Client: The target is the phage integrase central domain-containing protein from Moraxella caprae: MDPLENRDAQKQNELIKRANTLNHFIDEWQTIQHAKNLAPDTYRKQNDNTARIRKSLGHLQITDISPATIIEFVNDIQKTRIYKGIEVKGVLKSILQIAVSRRIINHNPASDLTGTYT

The starting minibinder is: SREEVIKRQFKYYLDLLKNFDELLEKKKAVEDSGGEGSEEELEDIEENLDDIKSAAQNAYEELQELLAAALA

The two are predicted to dock like this:
Amino acid sequence: MDPLENRDAQKQNELIKRANTLNHFIDEWQTIQHAKNLAPDTYRKQNDNTARIRKSLGHLQITDISPATIIEFVNDIQKTRIYKGIEVKGVLKSILQIAVSRRIINHNPASDLTGTYT
Amino acid sequence: SREEVIKRQFKYYLDLLKNFDELLEKKKAVEDSGGEGSEEELEDIEENLDDIKSAAQNAYEELQELLAAALA
Repeated sequence: MDPLENRDAQKQNELIKRANTLNHFIDEWQTIQHAKNLAPDTYRKQNDNTARIRKSLGHLQITDISPATIIEFVNDIQKTRIYKGIEVKGVLKSILQIAVSRRIINHNPASDLTGTYT
Repeated sequence: SREEVIKRQFKYYLDLLKNFDELLEKKKAVEDSGGEGSEEELEDIEENLDDIKSAAQNAYEELQELLAAALA
């Protein structure tokens, strides 16, 4: 095994891992939102929603995010703010849809959570 | 089906508006009673009203996107 080829493979693997974190897809989602010329209050709320997602889930590999991961995250928010959890789940679903469209995952893990609001 | 998804999203949107109205009635009842500690309860209610409003706005935008896709 060539040491230079192994070093390049490790470097490539690290780049792929960074590209496949949830933070990467949050960044892509925000870029798409900024192109839409939305009202300032909408951007402020989106920034709060994405900050919550980044803090809890941002460093995870997109493939490690399961429906159970999302339920736990949303339920924690809903302990004090029921409708904020629904709002944040909707944003997270939209972010994960980018990963589906990029073929990184085959199924949106947030799409199976129809009962997370009331 | 696409129609079922749209109907479910529309019902969800209407349910959010109903919950907003119900919470607004609760706010008025708390304001009218005016008991000690009501200021903290009112602040919590206002937070939830804003959250519902934001969720309803998002639900409405998703409904618009679903309808646009269905008509394309």

Consultant: All structures and outcomes here are inferred from computed predictions, not measured.

Client: Ala55, on the binder's second helix, grazes the target's Tyr83 and Glu87. How does A55S compare in affinity with the parent sequence, our best so far?

Consultant: It is predicted to fall short, with no reliable binding arrangement. A hydroxyl may be costly to bury here, and serine favors helices less than alanine does.

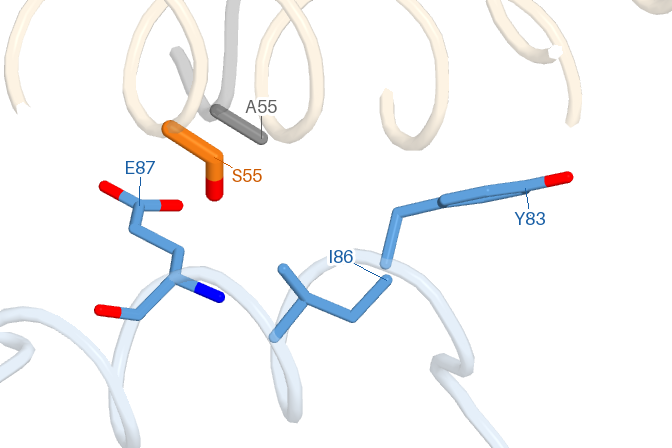
A55S beside target Tyr83, Ile86 and Glu87, with the old side chain gray, the new one orange and target residues blue. Dashes in these pictures mark polar contacts in a single prediction; the description keeps to bonds found in a majority of the models.

Client: Binder Asp51 forms a salt bridge with target Arg81, rests against Tyr83 and Lys84, and lies near the like-charged Glu87. Is D51Q a downgrade?

Consultant: Yes, a predicted downgrade, and the binder's placement becomes uncertain. Losing the attraction to Arg81 probably outweighs any relief from repelling Glu87.

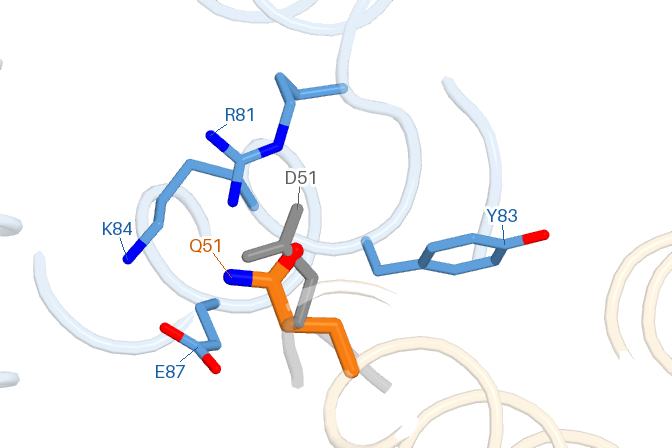
D51Q with target Arg81, Tyr83, Lys84 and Glu87.

Client: Binder Ile52 leans on target Tyr83. Would I52E help or hurt the interaction?

Consultant: Hurt, in the prediction, which finds no convincing complex. A charged group is likely a poor substitute for hydrocarbon against an aromatic ring.

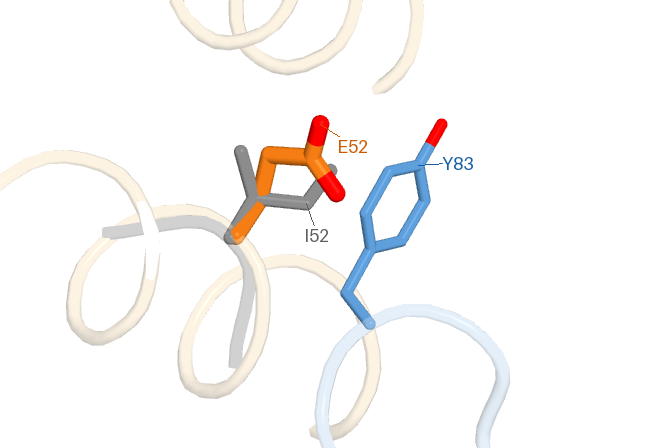
I52E beside target Tyr83.

Client: Binder Asp50 pairs with target Lys45 in a salt bridge. How does D50V compare with the parent sequence?

Consultant: Its predicted affinity is lower, and it has no dependable fit. Valine cannot balance the lysine's charge, which may explain the loss.

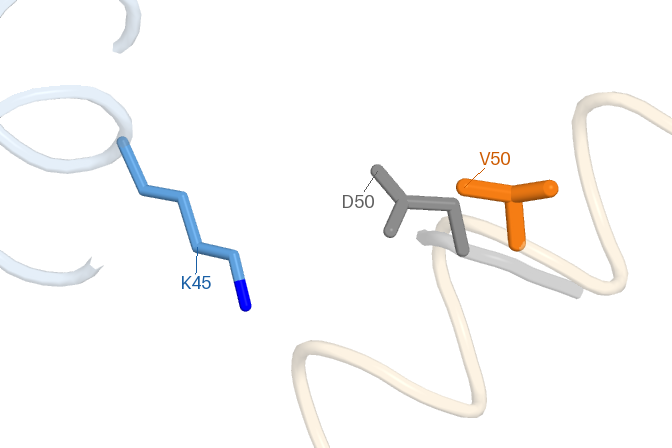
D50V beside target Lys45.

Client: Should D50L, replacing that same partner of Lys45, be considered a downgrade?

Consultant: Yes, it is expected to bind less well, again without a clear placement. Leucine suits helices better than valine, so the missing charge is the likelier problem in both designs.

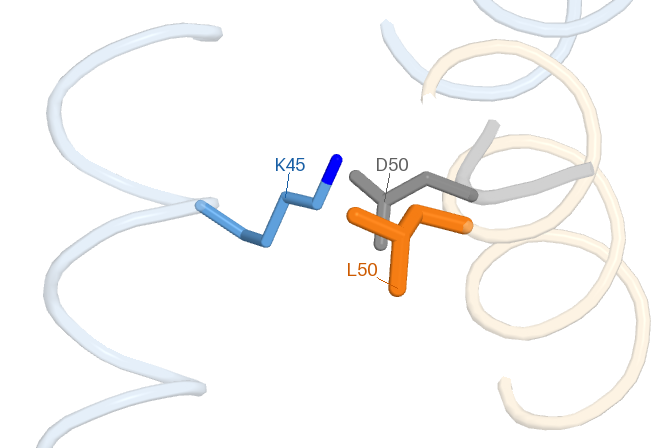
D50L beside target Lys45.

Client: Would I52G, at the binder isoleucine touching Tyr83, help or hurt?

Consultant: It is predicted to hurt, leaving the docking unresolved. Glycine offers no side chain and tends to loosen helices. Both mutations here suggest that Tyr83 wants a nonpolar neighbor.

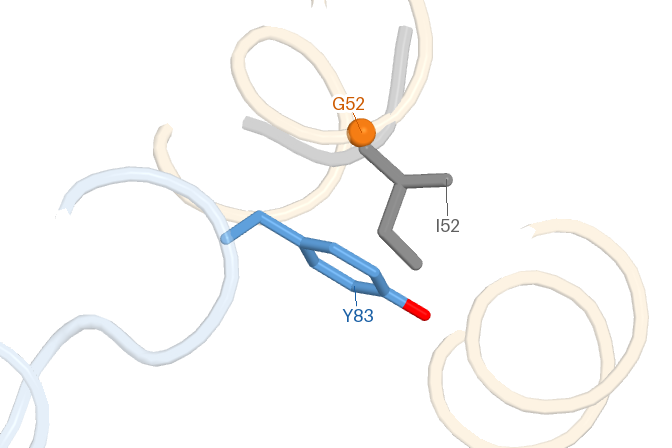
I52G beside target Tyr83.

Client: How does D51Y compare, replacing the binder aspartate that bridges to Arg81?

Consultant: It falls short in computed affinity, and no trustworthy complex emerges. Like glutamine, tyrosine gives up the charge, and its ring may also crowd the site.

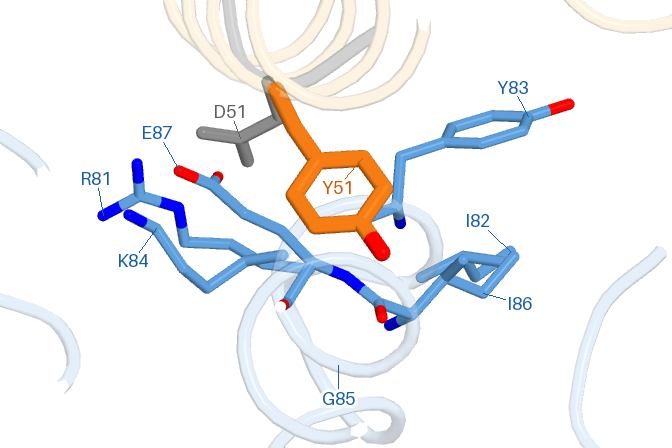
D51Y with target Arg81, Tyr83, Lys84 and Glu87.

Client: Further along the binder's second helix, Asn58 only brushes target Glu87. Is N58V a downgrade?

Consultant: No, a large predicted upgrade, and it becomes the parent sequence. The binder shifts, and Val58 settles against target Ile86 and Gly90. On the first helix, binder Arg8 and Gln9 gain hydrogen bonds to the backbone of target Gly115, with Gln9 also packing there. A compact nonpolar group probably suits this patch better than an amide.

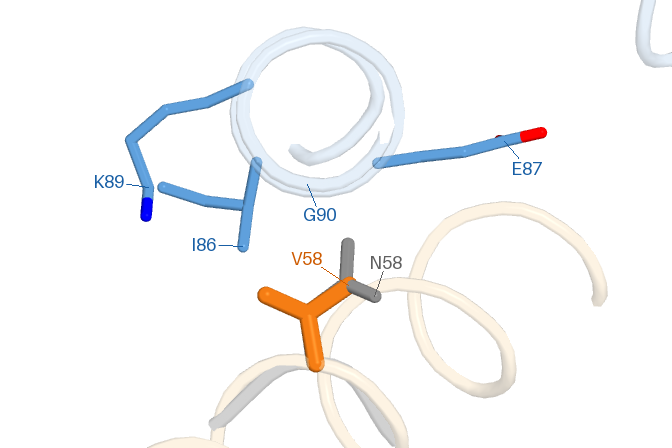
N58V with target Ile86, Glu87, Lys89 and Gly90.

Client: Asn19, on the binder's first helix, hydrogen-bonds to target Tyr83. Would N19D help or hurt?

Consultant: Help, by the prediction, so it joins N58V in the parent sequence. Asp19 keeps the hydrogen bond and also packs against the tyrosine, though binder Gln9 loses its packing on Gly115. A carboxylate may be the stronger acceptor for the tyrosine hydroxyl.

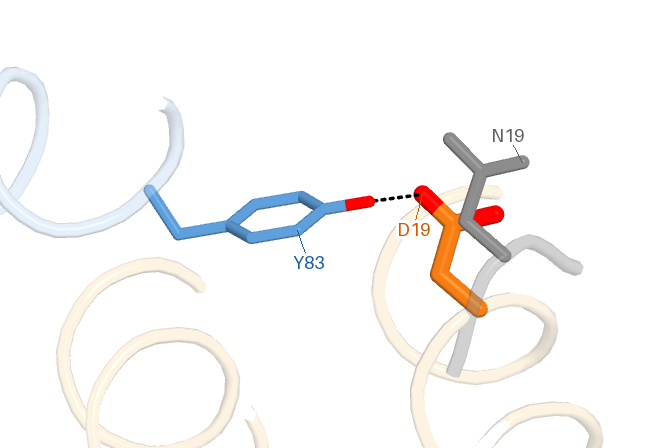
N19D beside target Tyr83.

Client: Binder Glu47 lies along target Arg81 and forms a salt bridge with it. How does E47Q compare?

Consultant: It closely matches the parent sequence in predicted affinity and is not carried forward. Gln47 loses the bridge but still lies along the arginine, suggesting that reach matters more than charge here.

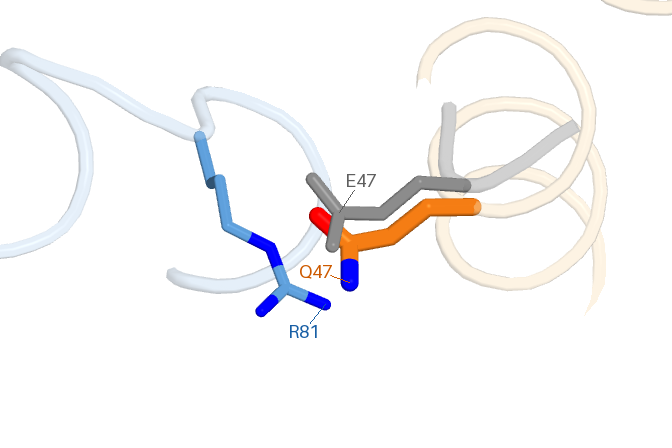
E47Q beside target Arg81.

Client: Binder Asp19 now both touches and hydrogen-bonds to Tyr83. Is D19G a downgrade?

Consultant: Yes, a large one in the prediction. Gly19 makes no lasting contact. Binder Asp50 gains a salt bridge to target Arg44 but also nears the like-charged Asp41. The lost hold on Tyr83 is the likely cause, perhaps along with a floppier helix.

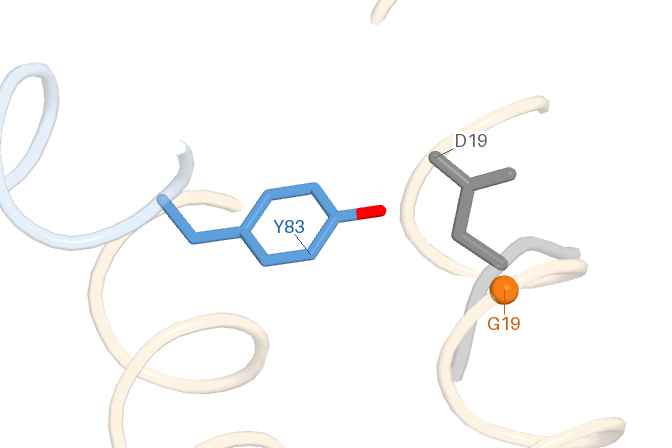
D19G beside target Tyr83.

Client: Would E47D, at the binder glutamate lying along Arg81, help or hurt?

Consultant: It is expected to hurt. Asp47 has no steady contact with the target, although binder Tyr12 picks up one with Ile86. The charge is preserved, but the side chain seems one carbon too short.

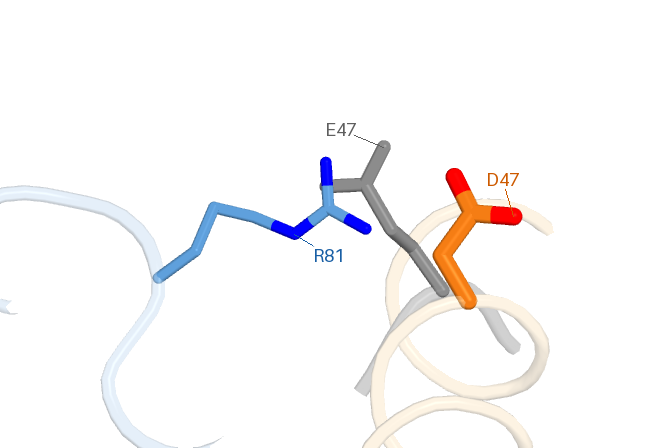
E47D beside target Arg81.

Client: In the current parent sequence, Ala55 sits against target Ile86. How does A55L compare?

Consultant: It falls short in modelled affinity. Leu55 touches target Tyr83, Ile86 and Glu87, but the binder shifts. Its Gln9 loses the hydrogen bond to Gly115, Glu47 the bridge to Arg81, and Ser54 the packing on Glu87. The extra bulk appears to push these partners out of alignment.

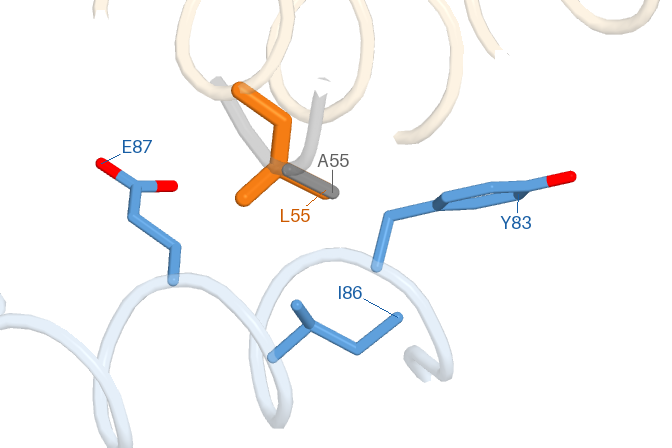
A55L with target Tyr83, Ile86 and Glu87.

Client: Is E47S, another replacement for the glutamate paired with Arg81, a downgrade?

Consultant: Yes, a predicted downgrade. Ser47 hardly reaches the arginine, and binder Tyr12 again gains contact with Ile86 without making up the difference. Insufficient length is once more the likely reason.

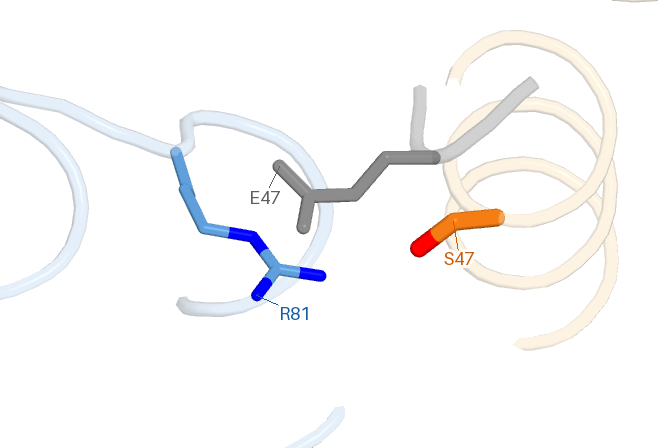
E47S beside target Arg81.

Client: Would E47P, at that same Arg81 contact, help or hurt?

Consultant: Hurt, as modelled. Pro47 keeps no stable contact with the target. It presumably cannot reach Arg81, and proline can also distort a helix.

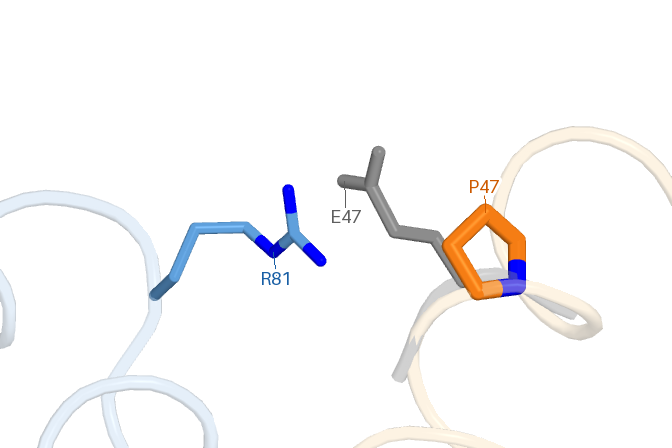
E47P beside target Arg81.

Client: Binder Val58 nestles against target Ile86 and Gly90. How does V58I compare?

Consultant: Its predicted binding is weaker. Ile58 keeps Gly90 but trades Ile86 for Glu87. Binder Tyr12 gains target Thr116, while binder Glu62 loses its bridge to Lys89 and its packing on Thr114, and Glu65 loses its bridge to Lys93. One extra carbon may be enough to unseat this end of the helix.

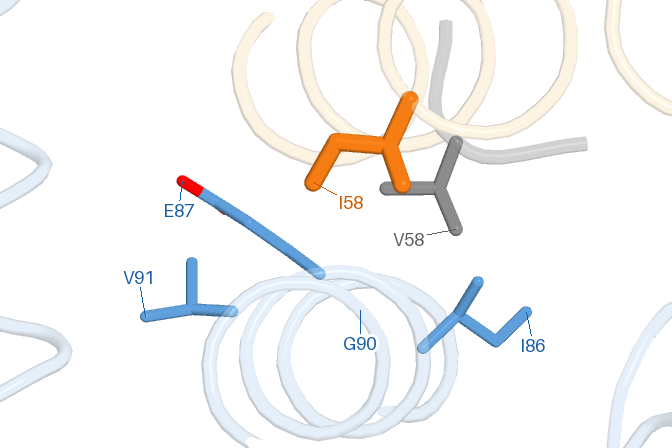
V58I with target Ile86, Glu87, Gly90 and Val91.

Client: Tyr12, on the binder's first helix, rests on target Tyr117. Is Y12F a downgrade?

Consultant: No, a predicted upgrade, and it enters the parent sequence. Phe12 packs against target Ile86, Gly115, Thr116 and Tyr117. Binder Leu16 now also touches Tyr117, and Asp19 hydrogen-bonds to it. In exchange, Val58 loses its packing on Ile86 and Gly90, and Glu62 its bridge to Lys89. Without the hydroxyl, the ring probably sits more snugly between the target's helix and loop.

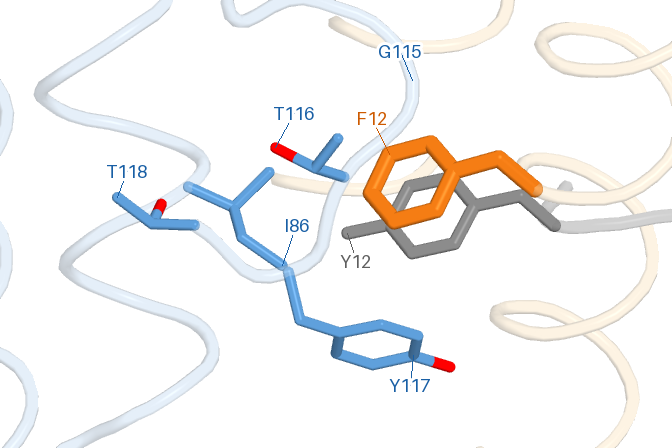
Y12F with target Ile86, Gly115, Thr116 and Tyr117.

Client: Binder Ala56 has no regular contact with the target. Would A56I help or hurt?

Consultant: Neither, really, in the prediction, so alanine stays. Ile56 also makes no steady contact, which probably explains the tie. Binder Gln9 gains packing on Thr114 and Val58 regains Gly90, to no clear benefit.

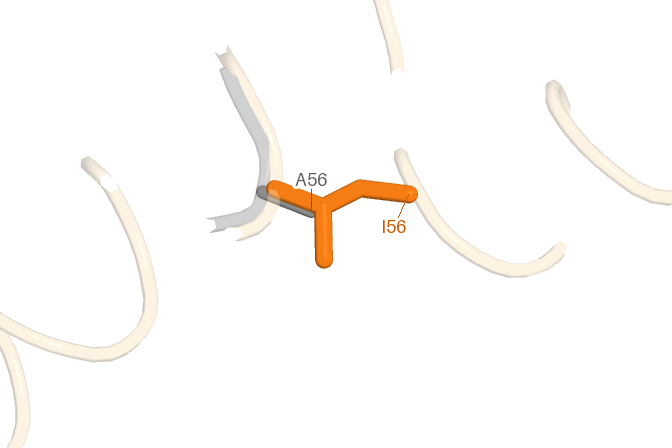
A56I, with no target residue close enough to be drawn.

Client: Which design is best overall, and what does this target want from a binder?

Consultant: The best is Y12F/N19D/N58V, predicted to bind far better than the start, with a confidently modelled interface: SREEVIKRQFKFYLDLLKDFDELLEKKKAVEDSGGEGSEEELEDIEENLDDIKSAAQVAYEELQELLAAALA

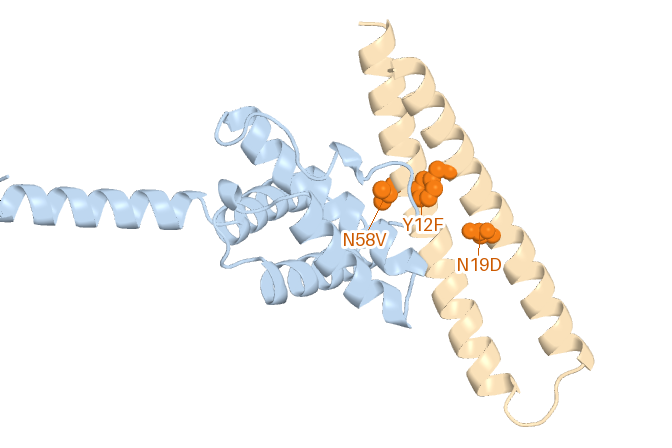
The final complex, with the target pale blue, the binder pale orange and the side chains changed by Y12F/N19D/N58V as orange spheres.

Consultant: The predictions favor a nonpolar center around the target's Tyr83, Ile86 and Tyr117, supplied by binder Phe12, Leu16, Ile52 and a small Ala55. Binder Asp19 adds hydrogen bonds to both tyrosines. At binder position 58, valine is preferred to asparagine or isoleucine, although its own packing fades in the final design.

Around that center, they favor acidic residues facing the target's positive charges: Asp50 for Lys45, Asp51 for Arg81, and a long side chain, glutamate or glutamine, at 47, also for Arg81. Binder Glu62 and Glu65 pair with target Lys93, Ser54 hydrogen-bonds to Lys45, and Gln9 to the Gly115 backbone, though none of those four binder residues is tested by mutation.

The changes they disfavor in the binder are removing the charge at 50 or 51, shortening 47, putting glycine at 19 or 52, adding a charge at 52, and adding a hydroxyl or bulk at 55.